The site on this 5-formyltetrahydrofolate cyclo-ligase from Paucilactobacillus posed a problem of mixed chemistry. Charged and polar side chains lay among isoleucines, aromatic rings and glycine-bearing loops, so a binder had to bury hydrophobic surface without stranding polar groups. All structures and changes in binding described here were computed, not measured.

The target sequence: MLLTKKEARQKIIESLIKVKPAEKQQAENSLYCQLFQTRMWHDAAVVAVTVSQAIEINTEPIIKQAHRENKVVCIPRTLPSWQMEFVELNAQTTLKKTDHQLLEPVGGNVFSADEINLIVVPGVSYTTDGYRLGFGGGYYDRYLASYAGDTISLALPEQQNTEINWPIKQYDIKIKQILVATEED

The starting design, a 71-residue minibinder: MKTALELLEEKAREIRKEYPGKADASIVVAPDGELYLVVHIDDESEDIEENILYYIRMEDGEVKVKPLFFP

Backbone model:
């Protein structure tokens, strides 16, 4: 079923809200296991990841695992004009909540796109061939346009529903690898 | 005293008034009974698109409608 991007976002976000907590956690555990077994994860010394919210896949276990492996972890900070940068997250990092409840670092060491080996990219939905439907703000779309490193996205089953399709535009971002939760885990 | 549902419906009306013809808002019930207001704002003429969730939180003895944004 082909929907507009707006219709697809709304439908998938509503379904994500309805995922039962135990089922979400089981899917998340499958995804963490898959992520940590990838070559991209193994080879990355610097990993960028969101500080997750609400319906998003919980990224706290990813951050903790990266630190246990002595990787550098970067988290996003929004800038004017829908831009963003990635700032190192360490024991000295001070976080503040924005008016929109985003946790963002205050000050800190900014890592350039060339320094980041792997980005764990958030999204609403993904096609089976790797195109991403974002939340609409365009921050990752703009950042990733000039990023040449590795990208992985983690998908709950609801986020790769082959019955929900949306139009792919010329500049839509293709993620290098999409990991999808398995029921066997 | 307003219910969580009444507060979210009031927020939805405020958003539709602020963005006439350019906002959709709907209330979704999570499995644990928690209510969310799912808002999509799309102004193609300004190349602006936002998705916002609103939820209810008790802060300082008051029931508040809180926004979440996703970059």
């Amino acid at each position: 079923m082909l929907l507009t991007k707006k219709e697809a976002r709304q439908k998938i976000i509503e379904s994500l809200i309805k995922v039962k907590p135990a089922e979400k956690q089981q899917a998340e555990n499958s995804l963490y296991c898959q992520l940590f077994q990838t070559r991209m994860w193994h080879d990355a010394a610097v990993v960028a990841v969101t500080v997750s919210q609400a319906i998003e896949i919980n990224t706290e276990p990813i951050i903790k695992q990266a630190h246990r492996e002595n990787k550098v972890v970067c988290i996003p900070r929004t800038l004017p004009s829908w831009q963003m940068e990635f700032v190192e997250l360490n024991a000295q990092t001070t976080l503040k909540k924005t008016d929109h409840q985003l946790l963002e670092p205050v000050g800190g060491n900014v890592f350039s796109a060339d320094e980041i080996n792997l980005i764990v990219v958030p999204g609403v939905s993904y096609t089976t061939d790797g195109y991403r439907l974002g939340f609409g703000g365009g921050y990752y779309d703009r950042y990733l346009a000039s990023y040449a490193g590795d990208t992985i996205s983690l998908a709950l089953p609801e986020q790769q529903n082959t019955e929900i399709n949306w139009p792919i535009k010329q500049y839509d971002i293709k993620i290098k690898q999409i990991l999808v939760a398995t029921e066997e885990d | 005293m307003k219910t969580a549902l009444e507060l979210l419906e009031e927020k939805a009306r405020e958003i539709r008034k602020e963005y006439p013809g350019k906002a959709d808002a709907s209330i979704v019930v999570a499995p644990d009974g928690e209510l969310y207001l799912v808002v999509h704002i799309d102004d193609e003429s300004e190349d602006i698109e936002e998705n916002i969730l609103y939820y209810i939180r008790m802060e300082d003895g008051e029931v508040k409608v809180k926004p979440l944004f996703f970059p």

Every mutation was in the binder, and each candidate was built on the best design so far and compared with it.

## Candidate 1: P31L

There was reason to expect that P31L made binding much weaker. The binder's loop proline had rested against target K18 and K20, and with leucine no reliable complex emerged. Proline restricts the backbone, so it may have held this loop in shape. The starting design was kept.

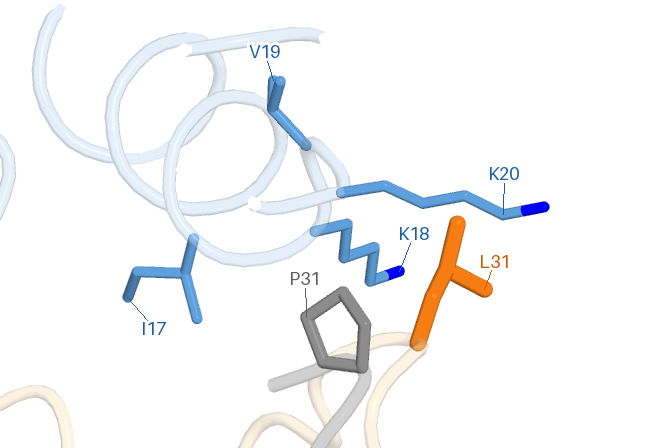
P31L beside target I17, K18, V19 and K20, with the old side chain gray, the new one orange and target residues blue. In every panel, a dashed line is a polar contact in that particular model; the discussion ignores those that don't recur across predictions.

## Candidate 2: E49L and L53Q

When E49L and L53Q were introduced, the predicted complex was far weaker, and its arrangement uncertain. On the binder's third strand, E49 had formed a salt bridge with target R9, while L53 had grazed target I17 and I55. The pair removed a complementary charge and put a polar amide beside hydrophobic residues. Either could have hurt, and neither was kept.

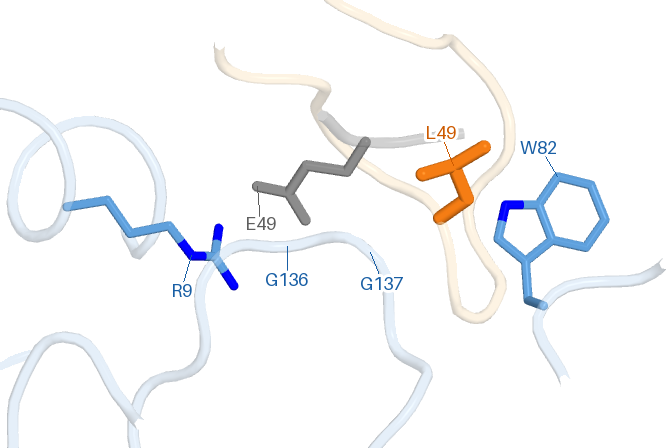
E49L laid onto the earlier design's pose, near target R9, W82, G136 and G137.

## Candidate 3: F70L

My read on F70L was a probable loss in affinity. The ring, in the binder's C-terminal tail, had packed against target Q53, I55, E56 and F135, whereas leucine only brushed target Y139. Binder F69 also lost its backbone hydrogen bonds to target Q53 and H100, suggesting that the ring helped position the tail. New contacts, including a salt bridge from binder D42 to target K6, did not compensate.

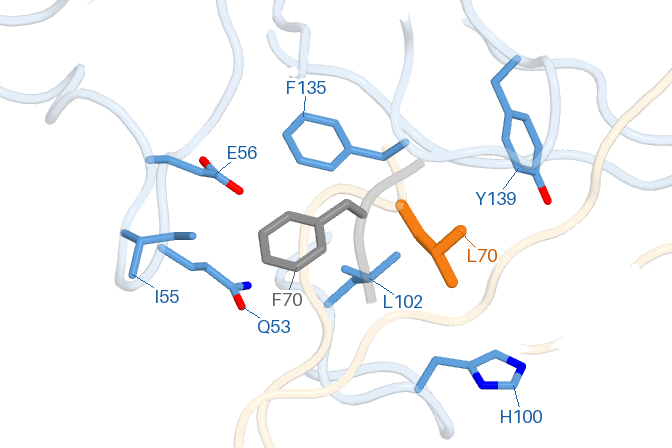
F70L with target Q53, I55, E56, H100, F135 and Y139.

## Candidate 4: L53F

For L53F, predicted binding held about steady. The larger side chain settled against target I13 and I55, which leucine had touched lightly or not at all, and binder L68 reached target Q53. However, binder N51 lost its packing on target I13. It looked like an even trade, and leucine stayed.

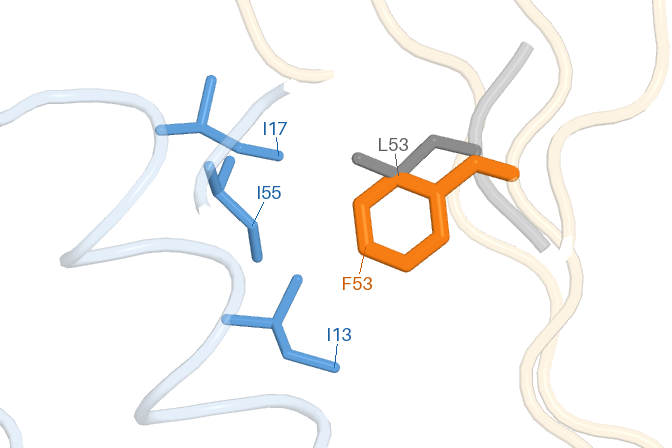
L53F among target I13, I17 and I55.

## Candidate 5: V28L and N51H

Once V28L and N51H were introduced, the design became a much weaker binder in the prediction, with no dependable placement. Binder V28, on the first strand, had lain against target E14, I17 and K18. Binder N51 had touched target I13 and hydrogen-bonded to the backbone of target F135. Both replacements were bulkier and may have crowded these spots, though their effects could not be separated.

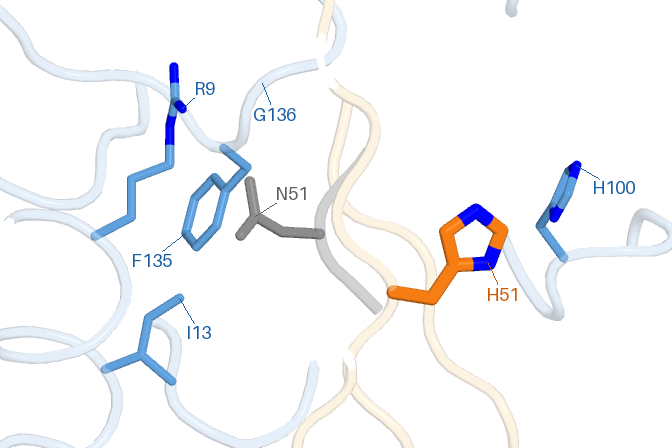
N51H near target R9, I13, F135 and G136.

## Candidate 6: P31I and F70L

There was reason to expect much weaker binding from P31I with F70L. No convincing complex formed to replace the proline's contacts with target K18 and K20 or the ring's with target Q53, I55, E56 and F135. Both positions had already fared poorly when mutated alone, so both may have contributed. The starting design still stood.

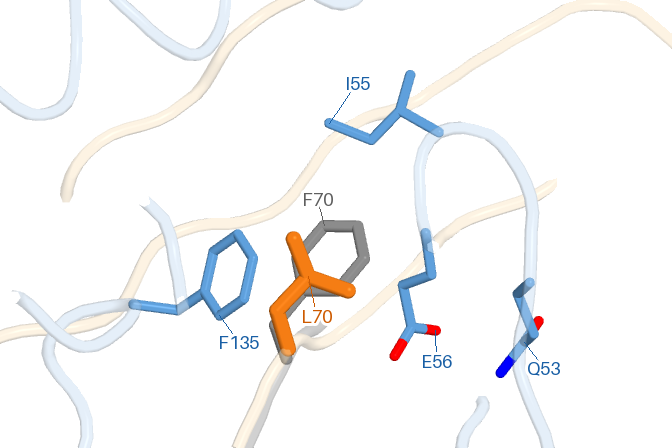
F70L with target Q53, I55, E56 and F135.

## Candidate 7: L68I

When L68I was introduced, the modelled complex was tighter. Leucine, on the binder's fourth strand, had contacted target Q101; isoleucine lay against target Q53 and A54 instead. Binder L53 gained packing on target I17, while binder V38 left target I13. Isoleucine branches next to the backbone and suits strands, which may have helped seat this segment. This became the best design so far.

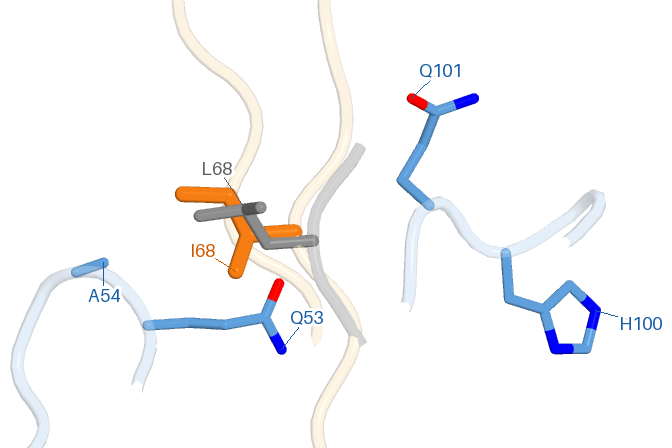
L68I with target Q53, A54, H100 and Q101.

## Candidate 8: F69K

I read F69K as a probable loss in affinity. Local contacts did not explain it: lysine kept the packing on target H100 and the backbone hydrogen bond to target Q53, and added a backbone bond to target H100. The cost may have lain farther off, where binder I48, E49 and P67 lost packing on target G137, G136 and Q101, respectively. The mutation was dropped.

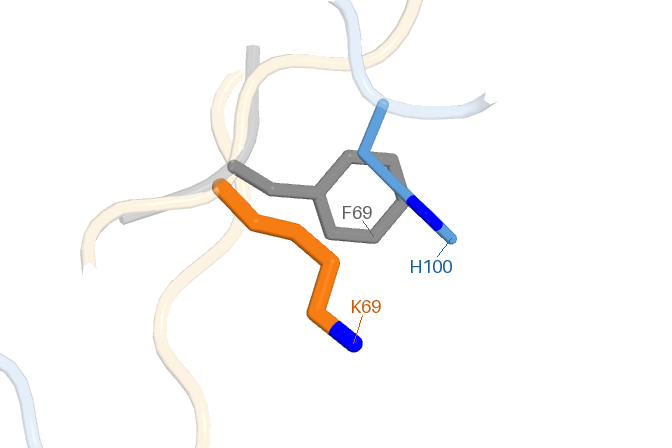
F69K beside target H100.

## Candidate 9: I48L

For I48L, predicted binding was lower. Isoleucine, on the binder's third strand, had fitted against target W82 and G137, but leucine found no lasting contact. Binder E49 also lost packing on target G136, as did binder I68 on target A54. Since the two side chains are isomers, shape probably mattered more than hydrophobicity, and isoleucine stayed.

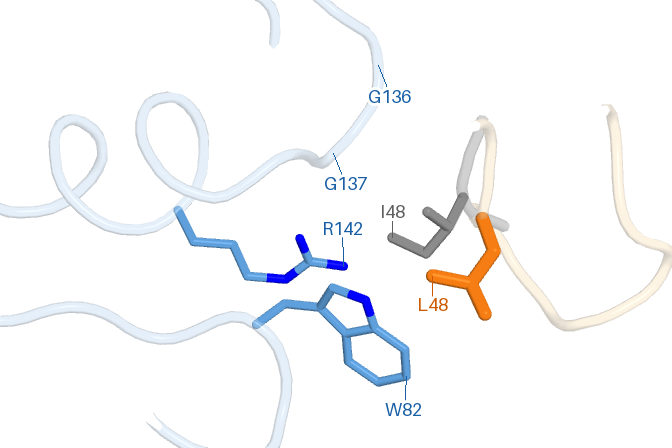
I48L near target W82, G136, G137 and R142.

## Candidate 10: E49T and F69K

With E49T and F69K in place, the design became a weaker binder in the model. Binder E49 had made a salt bridge to target R9 and backbone hydrogen bonds to target G136 and G137; the short, neutral threonine kept only the bond to G136. Binder K69 still touched target H100 but lost the bond to target Q53. Because F69K was unfavorable alone, I could not assign the loss to the missing charge. Neither was kept.

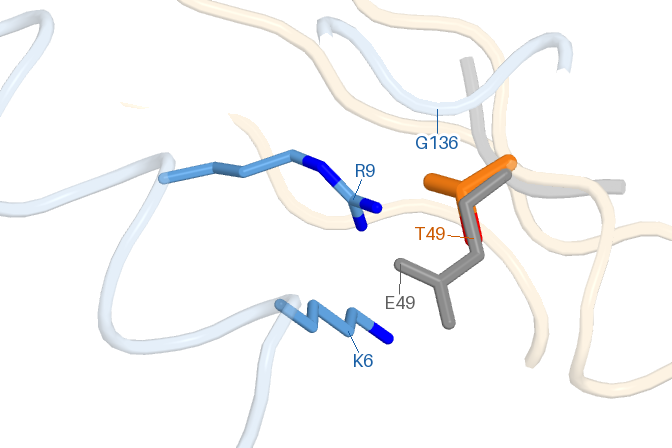
E49T with target K6, R9 and G136.

## Candidate 11: Y36W and E44D

There was reason to expect that Y36W with E44D weakened binding. On the binder's second strand, tryptophan extended tyrosine's contact with target I17 to target A54 and I55, while binder loop position 44 made no lasting contact either way. The binder shifted, however, pulling its I48 off target W82 and G137 and breaking its E49 backbone bond to target G136. The local gain apparently did not cover those losses, and the pair was set aside.

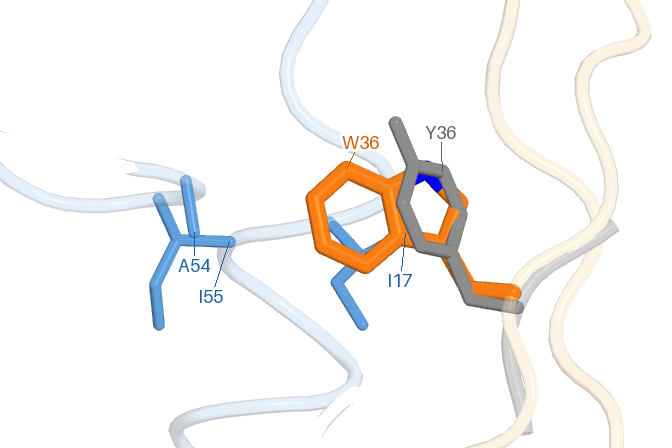
Y36W against target I17, A54 and I55.

## Candidate 12: Y36W and F69K

When Y36W and F69K were introduced together, the computed complex was far weaker. Binder Y36 had touched target I17, and binder F69 had engaged target Q53 and H100, but the variant could not be placed reliably. F69K's earlier cost may have recurred, though no contacts were available to explain so large a drop. L68I remained the only mutation carried forward.

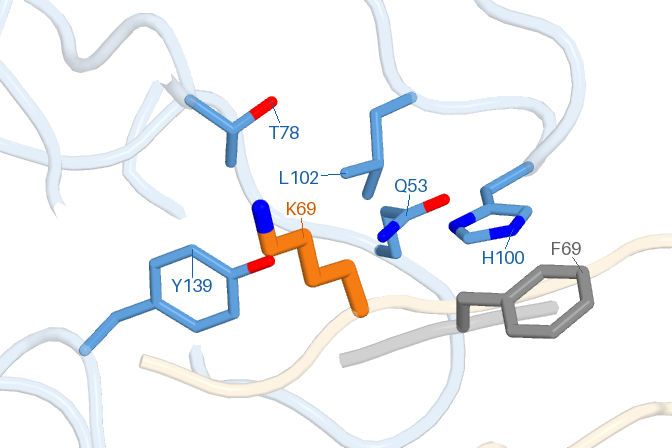
F69K laid onto the earlier design's pose, near target Q53, T78, H100, L102 and Y139.

## Candidate 13: E46Y and F70M

My reading of E46Y with F70M was a probable large loss in affinity. Binder E46, in a loop, had leaned on target W82, and binder F70 on target I55, E56 and F135. Neither replacement held a contact, and binder F69 lost its backbone bond to target Q53. Flexible methionine may have been a poor substitute for a flat ring, although E46Y could have shared the blame.

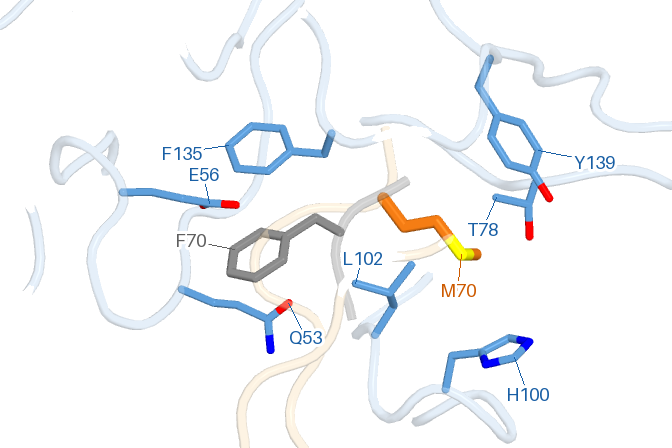
F70M with target Q53, E56, H100, F135 and Y139.

## Candidate 14: A30G

For A30G, predicted binding was much lower, with no well-defined complex. The alanine, on the binder's first strand, had only skimmed target I17, which hardly accounted for the result. I suspect glycine loosened the backbone just ahead of binder P31. Alanine was retained.

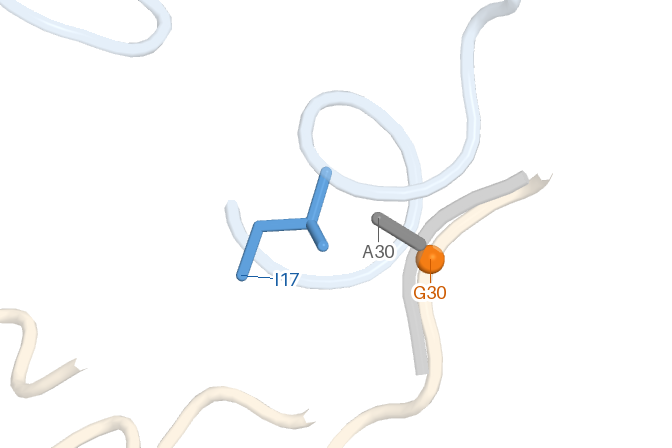
A30G beside target I17.

## Candidate 15: E50Y and F69A

Once E50Y and F69A were introduced, the design became a tighter binder in the prediction. Binder E50 had made no stable contact, whereas tyrosine lay against target G136, where the lack of a side chain lets a ring approach closely. Binder A69 kept the backbone bond to target Q53 and touched target Q101 and L102 in place of H100.

Nearby, binder N51 now bonded to the backbone of target F135 through its own backbone, and binder E49 let go of target G136. Binder S26 and V38 also engaged target Q10 and I13, respectively. Neither mutation could be credited alone, and both joined L68I in the best design so far.

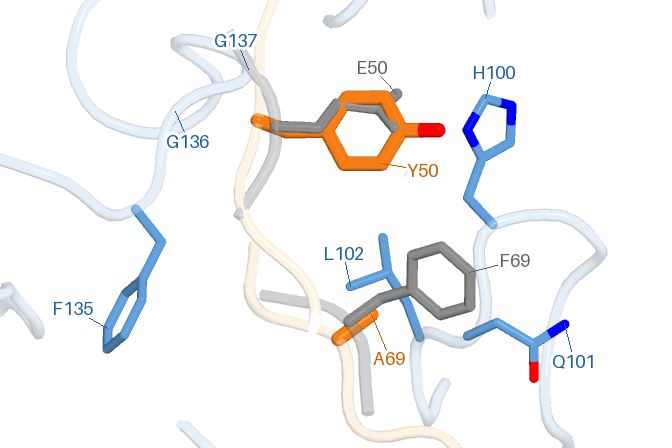
E50Y and F69A with target H100, Q101, L102, F135, G136 and G137.

## Candidate 16: E49L and F70W

There was reason to expect far weaker binding with E49L and F70W. Binder position 49 traded a backbone bond to target G137 for packing on target K5. Tryptophan left the phenylalanine's place at target I55, E56 and F135 for target T50, P76, T78, L102 and Y140. Binder P71 lost target Y140, binder A69 its bond to target Q53, and binder I48 its hold on target W82. The larger ring may have displaced the tail, though its effect was not isolated. Both were discarded.

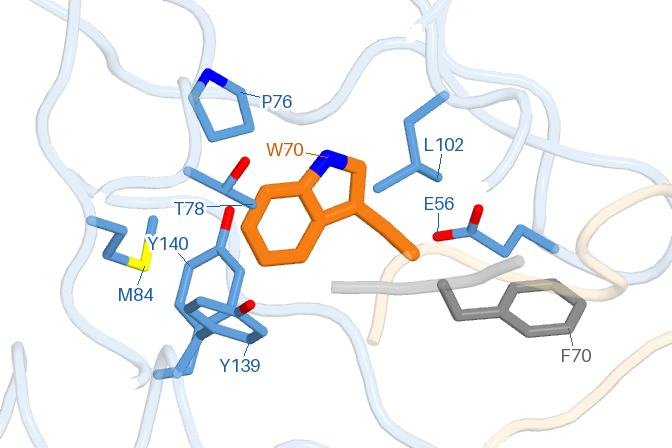
F70W with target E56, P76, T78, L102, Y139 and Y140.

## Candidate 17: Y36W and P71L

When Y36W and P71L were introduced, the predicted complex was tighter. Tryptophan kept target I17 and added target A54. At the binder's C-terminus, proline had touched target L102 and Y140; leucine lay against target P76, Y139 and Y140, hydrophobic surroundings that plausibly suited its longer reach. Y36W had appeared in unfavorable pairs before, which pointed toward P71L, but neither was tested alone. Both were kept.

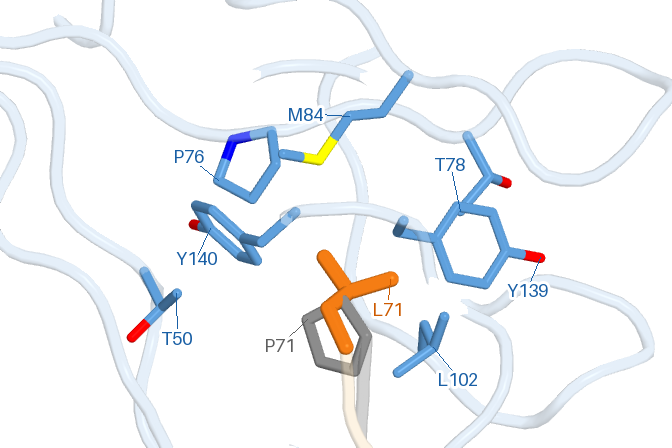
P71L with target P76, L102, Y139 and Y140.

## What this target wants

The best design overall carried Y36W, E50Y, L68I, F69A and P71L, and was predicted to bind far better than the start.

Its sequence: MKTALELLEEKAREIRKEYPGKADASIVVAPDGELWLVVHIDDESEDIEYNILYYIRMEDGEVKVKPIAFL

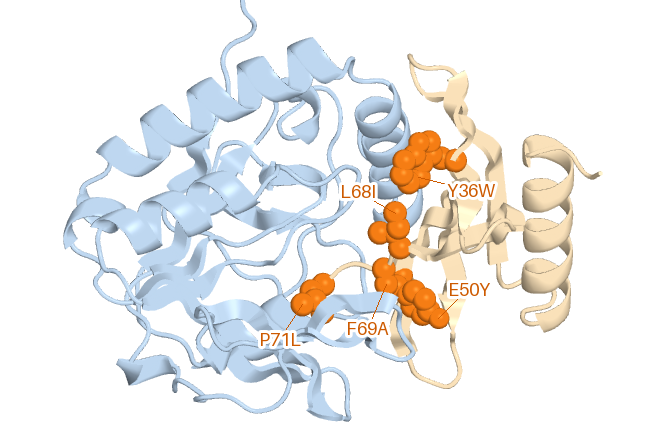
The whole final complex, with the target pale blue, the binder pale orange and side chains that differ from the start as orange spheres.

The predictions favored a hydrophobic binder tail with particular shapes: I68 against target Q53 and A54, F70 against target I55, E56 and F135, and L71 against target P76, Y139 and Y140. Between them, binder position 69 supplied a backbone hydrogen bond to target Q53, and alanine sufficed there.

On the binder's third strand, they favored branched I48 and aromatic Y50 against target W82 and the adjoining glycines, acidic E49 opposite target R9, and N51 bonded to the backbone of target F135. Binder position 53 accepted leucine or phenylalanine. Along the target's helices, binder V28, W36 and V38 covered the hydrophobic patch at target I13 and I17, while binder D24 and S26 met target K6 and Q10 with a charge and a hydrogen bond. The preferences at binder positions 36, 49, 50 and 71, and for A69, rested on paired mutations and were less certain.

The predictions argued against replacing binder P31 or F70, and against glycine at 30, leucine at 48 or lysine at 69. Above all, they discouraged adding local contacts at the expense of the third strand's grip on target W82 and the glycine loop, or of the tail's backbone bond to target Q53.